# Mutating an antibody Fv against a TfoX N-terminal domain protein

The target was a TfoX N-terminal domain-containing protein from Chloroflexota: MPEMPKFTKSSAEVVERFRAALDRHAAPDLVLKPMFGYQCAWINGNMATGLFADEWWVRVSEPDRDALLALPGAHPFEPMPGRSMGRYVVLPPDVAAGTADLDAWLTKAFEFTRSMPPKVK

The starting antibody Fv, with its heavy chain (HC) and light chain (LC) each numbered sequentially, was: VH: QVQLQESGPGLVKPSETLSLTCTVSGGINDASIFSWIRQPPGKGLEWIGYISIDEPPDYNPSLKSRVTISVDTAKNQFSLNLNSVTAADTAVYYCARISRVIIPSGGYTIVLDVWGQGTPVTVSS VL: DIVMTQSPLSLPVTPGEPASMSCRSSQSLLKSNGYSYLDWYLQKPGQSPQLLIYLASKRFSGVSDRFSGSGSGTNFTLKISRVEAEDVGVYYCMQLAKWPYTFGPGTKVDIK

Computed backbone of the complex, before any changes:
Amino acid sequence: MPEMPKFTKSSAEVVERFRAALDRHAAPDLVLKPMFGYQCAWINGNMATGLFADEWWVRVSEPDRDALLALPGAHPFEPMPGRSMGRYVVLPPDVAAGTADLDAWLTKAFEFTRSMPPKVK
Amino acid sequence: QVQLQESGPGLVKPSETLSLTCTVSGGINDASIFSWIRQPPGKGLEWIGYISIDEPPDYNPSLKSRVTISVDTAKNQFSLNLNSVTAADTAVYYCARISRVIIPSGGYTIVLDVWGQGTPVTVSS
Amino acid sequence: DIVMTQSPLSLPVTPGEPASMSCRSSQSLLKSNGYSYLDWYLQKPGQSPQLLIYLASKRFSGVSDRFSGSGSGTNFTLKISRVEAEDVGVYYCMQLAKWPYTFGPGTKVDIK
Repeated sequence: MPEMPKFTKSSAEVVERFRAALDRHAAPDLVLKPMFGYQCAWINGNMATGLFADEWWVRVSEPDRDALLALPGAHPFEPMPGRSMGRYVVLPPDVAAGTADLDAWLTKAFEFTRSMPPKVK
Repeated sequence: QVQLQESGPGLVKPSETLSLTCTVSGGINDASIFSWIRQPPGKGLEWIGYISIDEPPDYNPSLKSRVTISVDTAKNQFSLNLNSVTAADTAVYYCARISRVIIPSGGYTIVLDVWGQGTPVTVSS
Repeated sequence: DIVMTQSPLSLPVTPGEPASMSCRSSQSLLKSNGYSYLDWYLQKPGQSPQLLIYLASKRFSGVSDRFSGSGSGTNFTLKISRVEAEDVGVYYCMQLAKWPYTFGPGTKVDIK
């Protein structure tokens, strides 16, 4: 069996910030469950927000996706190379660092994800 | 370690549905991404599609109208259904695991790090 | 779809000597991170494909240092510094720059 390529972990600082944000938004339907070895928050079986190395992405409505992508430093999240995922956006670094509207964007992500049909696991 | 094994009928009649299953030893988890790839006799390889847990599958546009990929985490299996087959669908069918590689300088890629042995399928009357 | 081509399609080799093959893409595989999204796979006779090189030049774990990949953008080369009998098979390049991911037609390496 070939060995796996090296895996880059999220920094402890970004993980702590992510978990602190989840605590501020705690609710019975919000579940922390890893995705691809990174921290990820789920609502009713749908991914809402998560980490990918040191990048912090959110899943939002189409209008909020357009608004977020208009900010400097935001870009589409591509979980597979060359294949961007519709409503997933990587937050600008200043938003992800908590120096700008982080909680506002997380609220939009959780509201959108709650509006989605539940997934059965 | 993870091992993959394809199973299913080796012979399928034209116009019928080809159904294959890939059994995953070592389990299926939230990080799992699996693909189906085929190789017609004496020819190269073609992606059919891939599926990650809790996301819709993504299909090669050339096959999208006829293909369904699904996963059953309770059985540690993922499946391929290809409708309305013709002789052009005769191939060896492989399942393969996709693993992500994070690039330290930024970004990521994927690799197909584990492959099944392949299962030949012939479409013939 | 990105079209991949390979040359030569057939490459007779002598054990102990170097071998070289090329892969070209119809579009650039270079992304903003500076990497070209091009992999090389070997399919030995009767076996499933195995990964040799990813990101144009990085050897996968367990792959002999006799294999090296180079190139960027649209033009890529795989080299074997000293061919061994176990290197016989078909070598495929594959692009990961744009879905659907596509393979080249293969270079078949045989012992003379």

Nothing was measured in a lab; every structure and outcome here was a computational prediction.

## Round 1: HC Arg100→Phe

In CDR-H3, HC Arg100 lay against target Phe36, Phe52 and Pro79 and hydrogen-bonded to the Pro79 backbone. For the phenylalanine variant, the predicted strength of binding persisted.

The ring kept all three neighbours without the hydrogen bond. The pose shifted, with HC Asp30 gaining contacts while HC Tyr108 and LC Phe60 lost some, perhaps an even trade. The starting design remained the current lead.

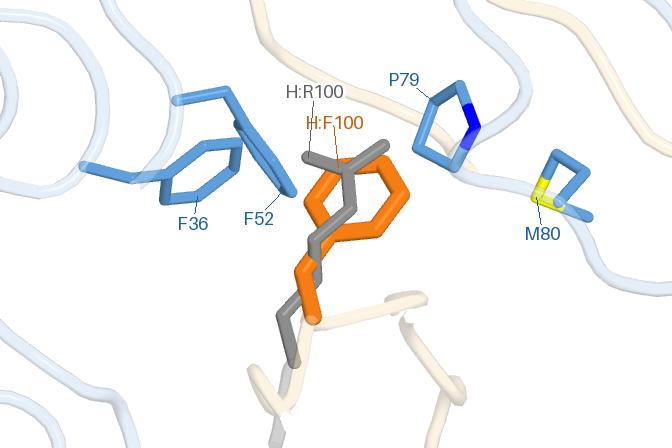
HC Arg100→Phe, with the old side chain gray, the new one orange, and target Phe36, Phe52, Pro79 and Met80 blue. In every panel, a dashed line is a polar contact in that particular model; the text counts only contacts that most of the models share.

## Round 2: HC Asp54→Leu

HC Asp54, in CDR-H2, formed a salt bridge with target Lys33. With leucine, the binder's modelled hold was essentially unchanged.

Leucine rested on target Met35 instead, so nonpolar contact may have offset the lost charge pair. The mutation was not kept.

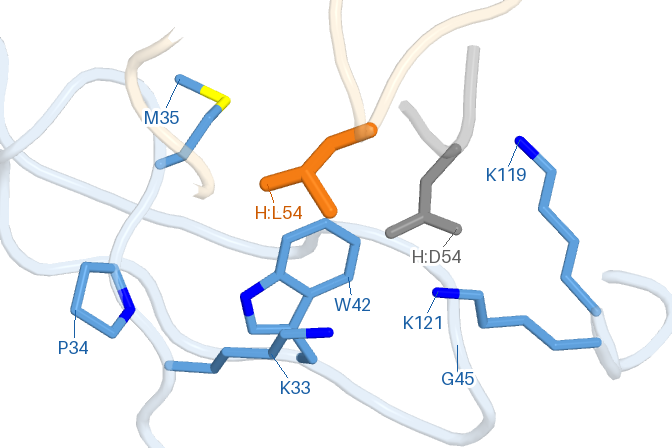
HC Asp54→Leu near target Lys33, Pro34, Met35 and Trp42.

## Round 3: LC Ser61→Arg

LC Ser61, in CDR-L2, touched and hydrogen-bonded to target Glu3. Given arginine, the variant was expected to equal the current lead in binding.

Despite its positive charge, arginine settled against target Met4 rather than pairing with Glu3, apparently an exchange of similar value. Serine stayed.

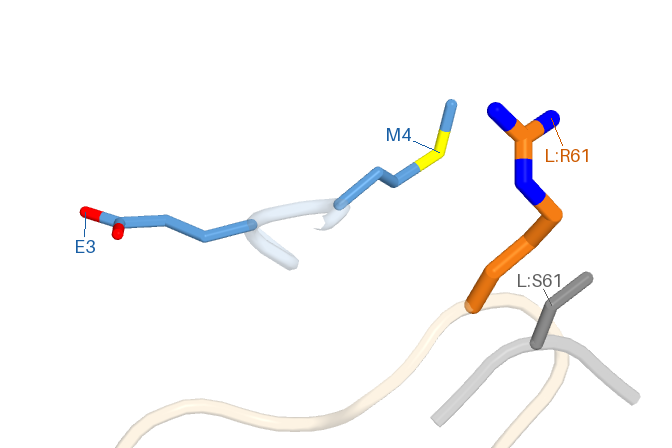
LC Ser61→Arg beside target Glu3 and Met4.

## Round 4: LC Ala97→Ser

LC Ala97, in CDR-L3, only grazed target Gly82. Predicted binding strength held steady for the serine variant.

Serine was just as peripheral, and its hydroxyl seemingly found no partner on the target. It was set aside.

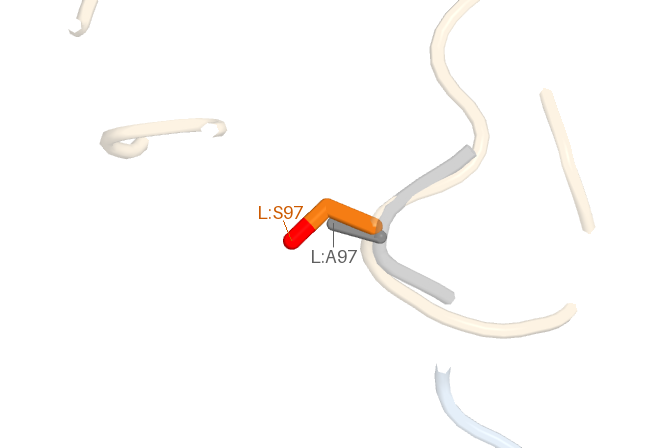
LC Ala97→Ser, with no target residue near enough to draw.

## Round 5: LC Leu96→Val

Neighbouring LC Leu96 brushed target Pro81 and Gly82. With valine, the computed grip stayed about the same.

The shorter side chain kept only a faint contact with Pro81, but there was probably little to lose. Leucine was retained.

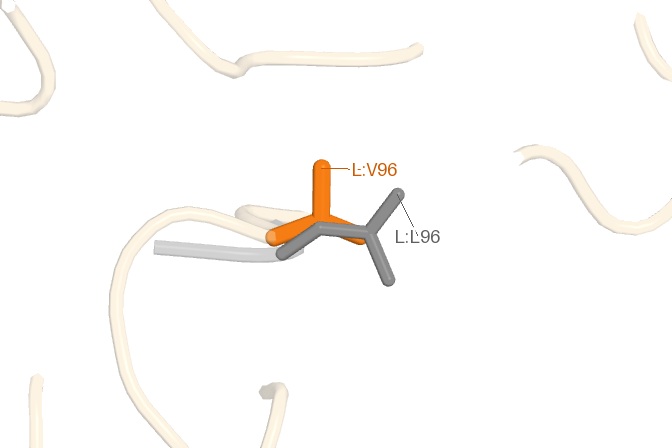
LC Leu96→Val, with no target residue within drawing distance.

## Round 6: LC Lys98→Tyr

LC Lys98, also in CDR-L3, scarcely reached target Gly82. The tyrosine variant was predicted to match the current lead.

Tyrosine found no lasting contact. Elsewhere, LC Lys58 met target Glu3 and HC Tyr108 lost its hydrogen bond to target Met80, changes that may have cancelled. The mutation was dropped.

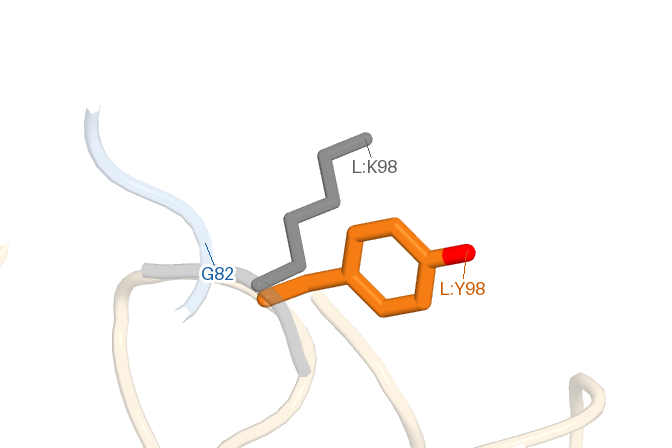
LC Lys98→Tyr near target Gly82.

## Round 7: LC Tyr101→Glu

LC Tyr101, in CDR-L3, sat against target Pro81 and hydrogen-bonded to its backbone. For the glutamate variant, predicted binding strength shrank sharply.

No reliable pose emerged, so new contacts could not be read. Charged glutamate offers neither a ring to cover proline nor a donor for a backbone carbonyl, which plausibly explained the loss. Tyrosine stayed.

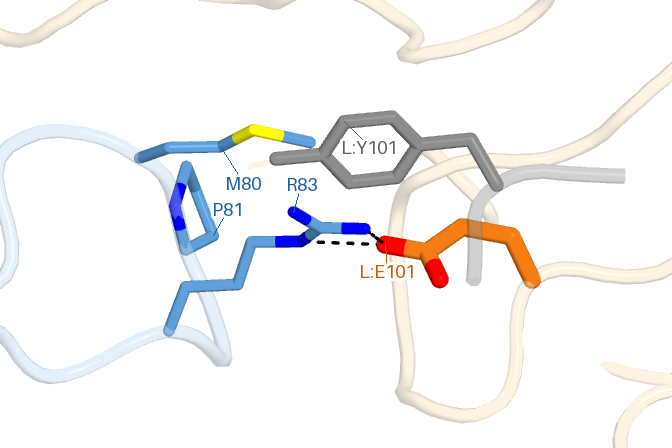
LC Tyr101→Glu with target Met80, Pro81 and Arg83.

## Round 8: LC Trp99→Gln

LC Trp99, in CDR-L3, leaned on target Arg83. With glutamine, the modelled hold hardly moved.

Glutamine still touched Arg83, suggesting that an aromatic ring was optional here. LC Lys31 gained a salt bridge to target Glu78, while CDR-H3 gave up some contact with target Pro79. The current lead stood.

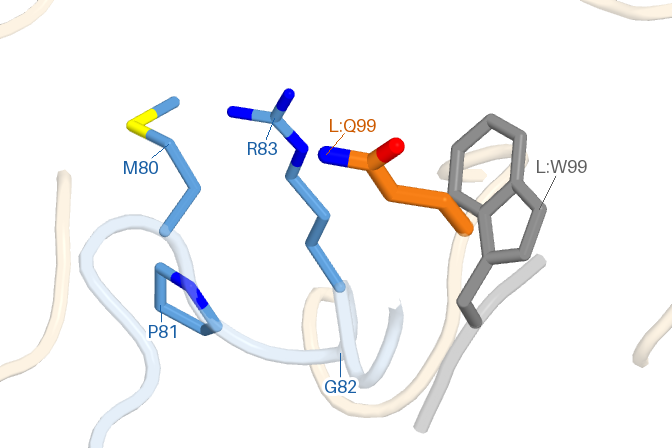
LC Trp99→Gln beside target Met80, Pro81, Gly82 and Arg83.

## Round 9: LC Tyr101→Phe

This mutation removed only the hydroxyl of LC Tyr101, the residue that covered target Pro81 and bonded to its backbone. The variant was expected to fall short of the current lead in binding.

The pose was again too uncertain to interpret. The loss was milder than with glutamate, suggesting that both ring and hydroxyl contributed. Phenylalanine was rejected.

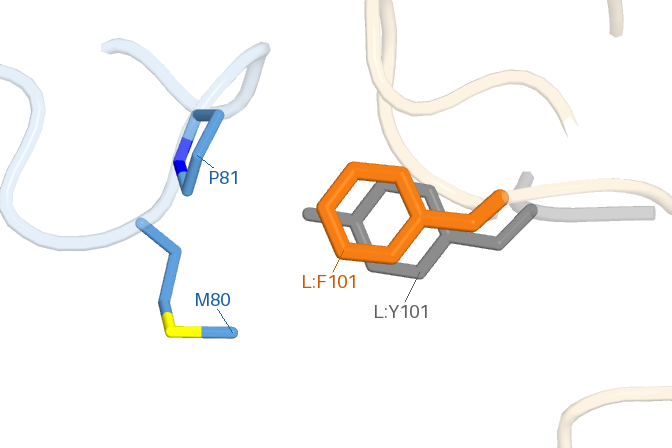
LC Tyr101→Phe with target Met80 and Pro81.

## Round 10: HC Glu55→Ile

HC Glu55, in CDR-H2, rested against target Met47. For the isoleucine variant, predicted binding strength grew markedly.

Isoleucine touched both target Met35 and Met47, and HC Asp30 gained a hydrogen bond to the target Gly37 backbone. A branched hydrocarbon probably suited these methionines better than a carboxylate, which is costly to withdraw from water. This variant became the current lead.

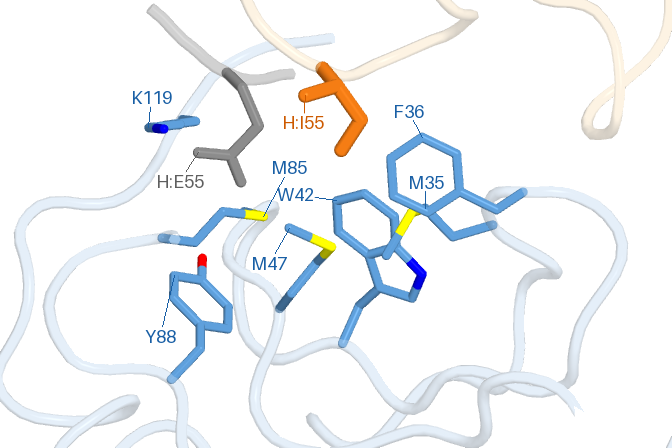
HC Glu55→Ile among target Met35, Phe36, Trp42 and Met47.

## Round 11: HC Tyr108→His

HC Tyr108, in CDR-H3, contacted target Phe52 and the stretch from Glu78 to Pro81, hydrogen-bonding to the backbones of Glu78, Pro79 and Met80. With histidine, the predicted hold tightened greatly.

Histidine touched only Phe52 and Pro79 and kept the Glu78 and Pro79 bonds. HC Ile33 now reached target Met80, HC Arg100 regained packing against Pro79, and HC Asp30 swapped its target Gly37 bond for contact with Met35. The smaller ring may have let its neighbours settle closer while preserving useful backbone bonds. Histidine joined HC Ile55 in the current lead.

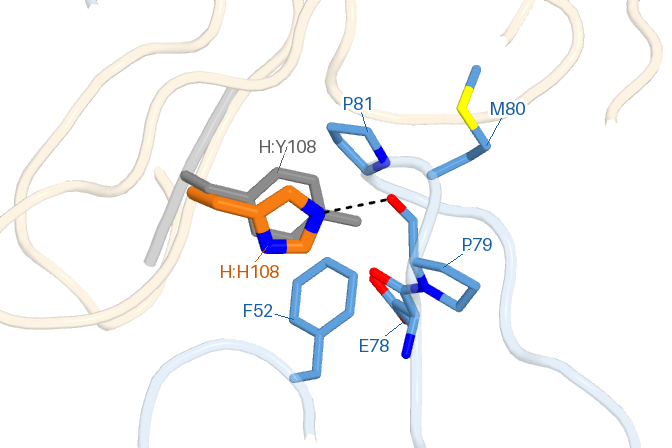
HC Tyr108→His beside target Phe52 and Glu78 through Pro81.

## Round 12: HC Ile102→Leu

HC Ile102, in CDR-H3, touched target Thr8 and Ala53. Given leucine, the variant was expected to bind about as well as the current lead.

Leucine kept only Thr8, and HC Ile33 parted from target Met80, so the lost contacts apparently mattered little. Isoleucine stayed.

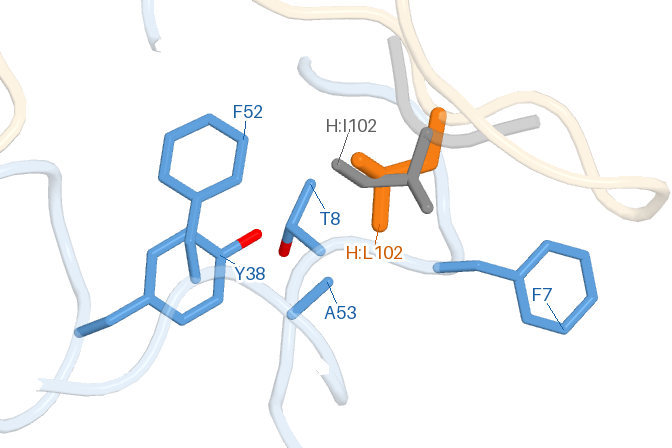
HC Ile102→Leu near target Thr8, Phe52 and Ala53.

## Round 13: HC Arg100→Phe

In the current lead, HC Arg100 contacted target Phe36, Phe52 and Pro79 and bonded to the Pro79 backbone. For the phenylalanine variant, computed binding strength rose.

The ring kept those neighbours without the bond. HC Ile33, Asp54 and Ser99 gained contacts with target Phe36, Trp42 and Pro5, respectively, while HC Asp30 left Met35. Since this mutation was neutral in round 1, its fit to the aromatic patch probably depended on HC Ile55, HC His108 or both. It was carried forward.

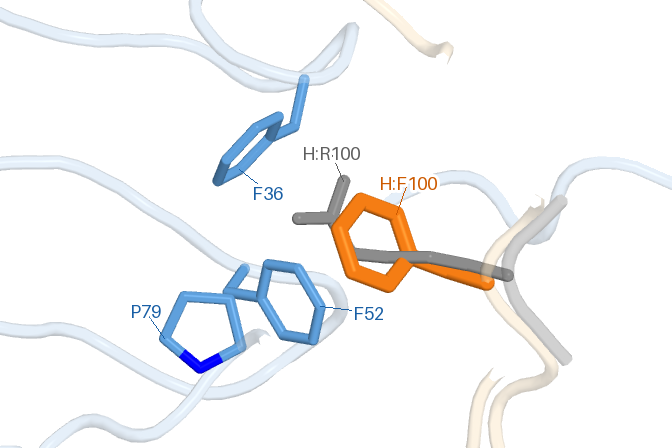
HC Arg100→Phe against target Phe36, Phe52 and Pro79.

## Round 14: LC Ala97→Asn

LC Ala97 now skimmed target Pro81 and Gly82. With asparagine, the predicted hold was much the same.

Asparagine touched them just as lightly, probably too far out to matter, like serine earlier. It was not adopted.

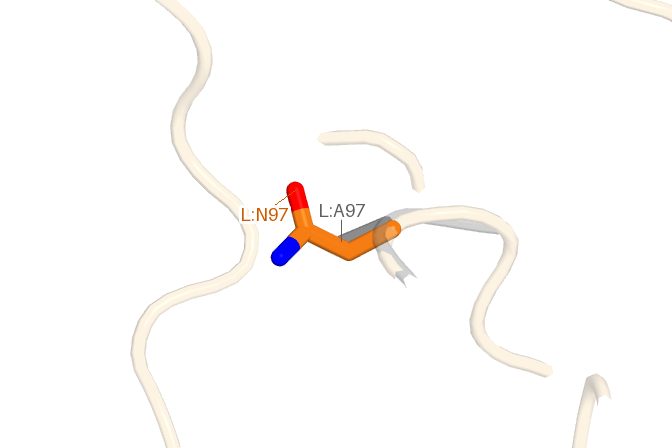
LC Ala97→Asn, with no target residue close enough to show.

## Round 15: LC Lys31→Arg

LC Lys31, in CDR-L1, made glancing contact with target Pro81 and Gly82. Given arginine, the variant was expected to bind on a par with the current lead.

Arginine formed a salt bridge with target Glu78 and lay against Pro81, while HC Ser99 lost target Pro5. The contacts did not clearly explain why no benefit followed. Lysine stayed.

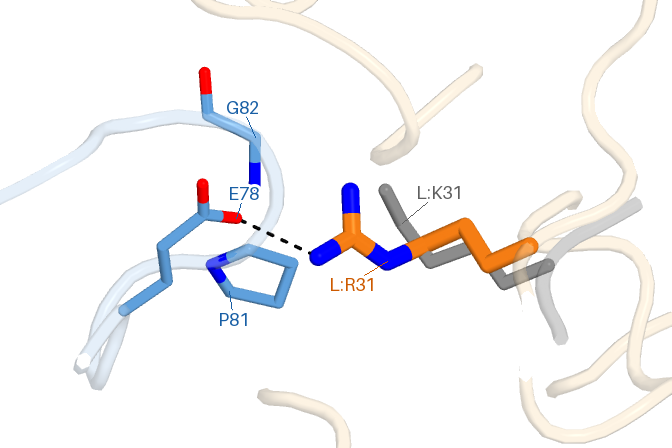
LC Lys31→Arg near target Glu78, Pro81 and Gly82.

## What this target wanted from a binder

The best design, HC Glu55→Ile/Arg100→Phe/Tyr108→His, was predicted to bind far better than the start: VH: QVQLQESGPGLVKPSETLSLTCTVSGGINDASIFSWIRQPPGKGLEWIGYISIDIPPDYNPSLKSRVTISVDTAKNQFSLNLNSVTAADTAVYYCARISFVIIPSGGHTIVLDVWGQGTPVTVSS VL: DIVMTQSPLSLPVTPGEPASMSCRSSQSLLKSNGYSYLDWYLQKPGQSPQLLIYLASKRFSGVSDRFSGSGSGTNFTLKISRVEAEDVGVYYCMQLAKWPYTFGPGTKVDIK

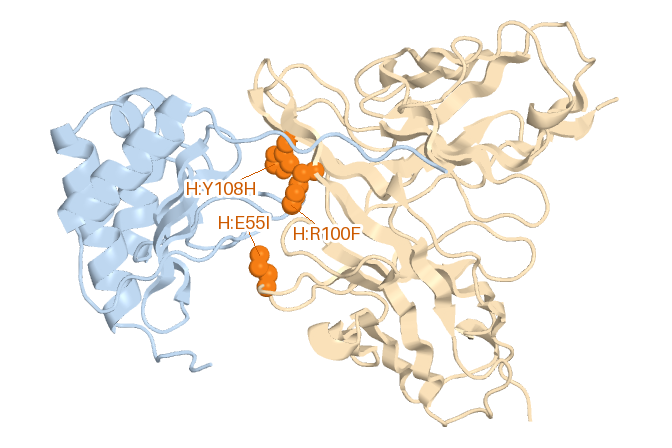
The final complex, with the target pale blue, the binder pale orange and the mutated side chains as orange spheres.

The predictions favored nonpolar side chains on the target's methionine and aromatic surfaces: isoleucine at HC 55 against Met35, Phe36 and Met47, and phenylalanine at HC 100 against Phe36, Phe52 and Pro79. The latter helped only once the other mutations were present.

Along the target loop from Glu78 to Pro81, they favored rings able to hydrogen-bond to the backbone: compact histidine at HC 108 and tyrosine at LC 101. HC Tyr50, Ile98 and Ile110 and LC Tyr37 also covered this loop, though they were never varied.

The predictions argued against glutamate at HC 55 or LC 101, and against removing the LC Tyr101 hydroxyl. Mutations at LC 31, 61 and 96 to 99 made little difference, and extra contacts alone did not ensure stronger predicted binding.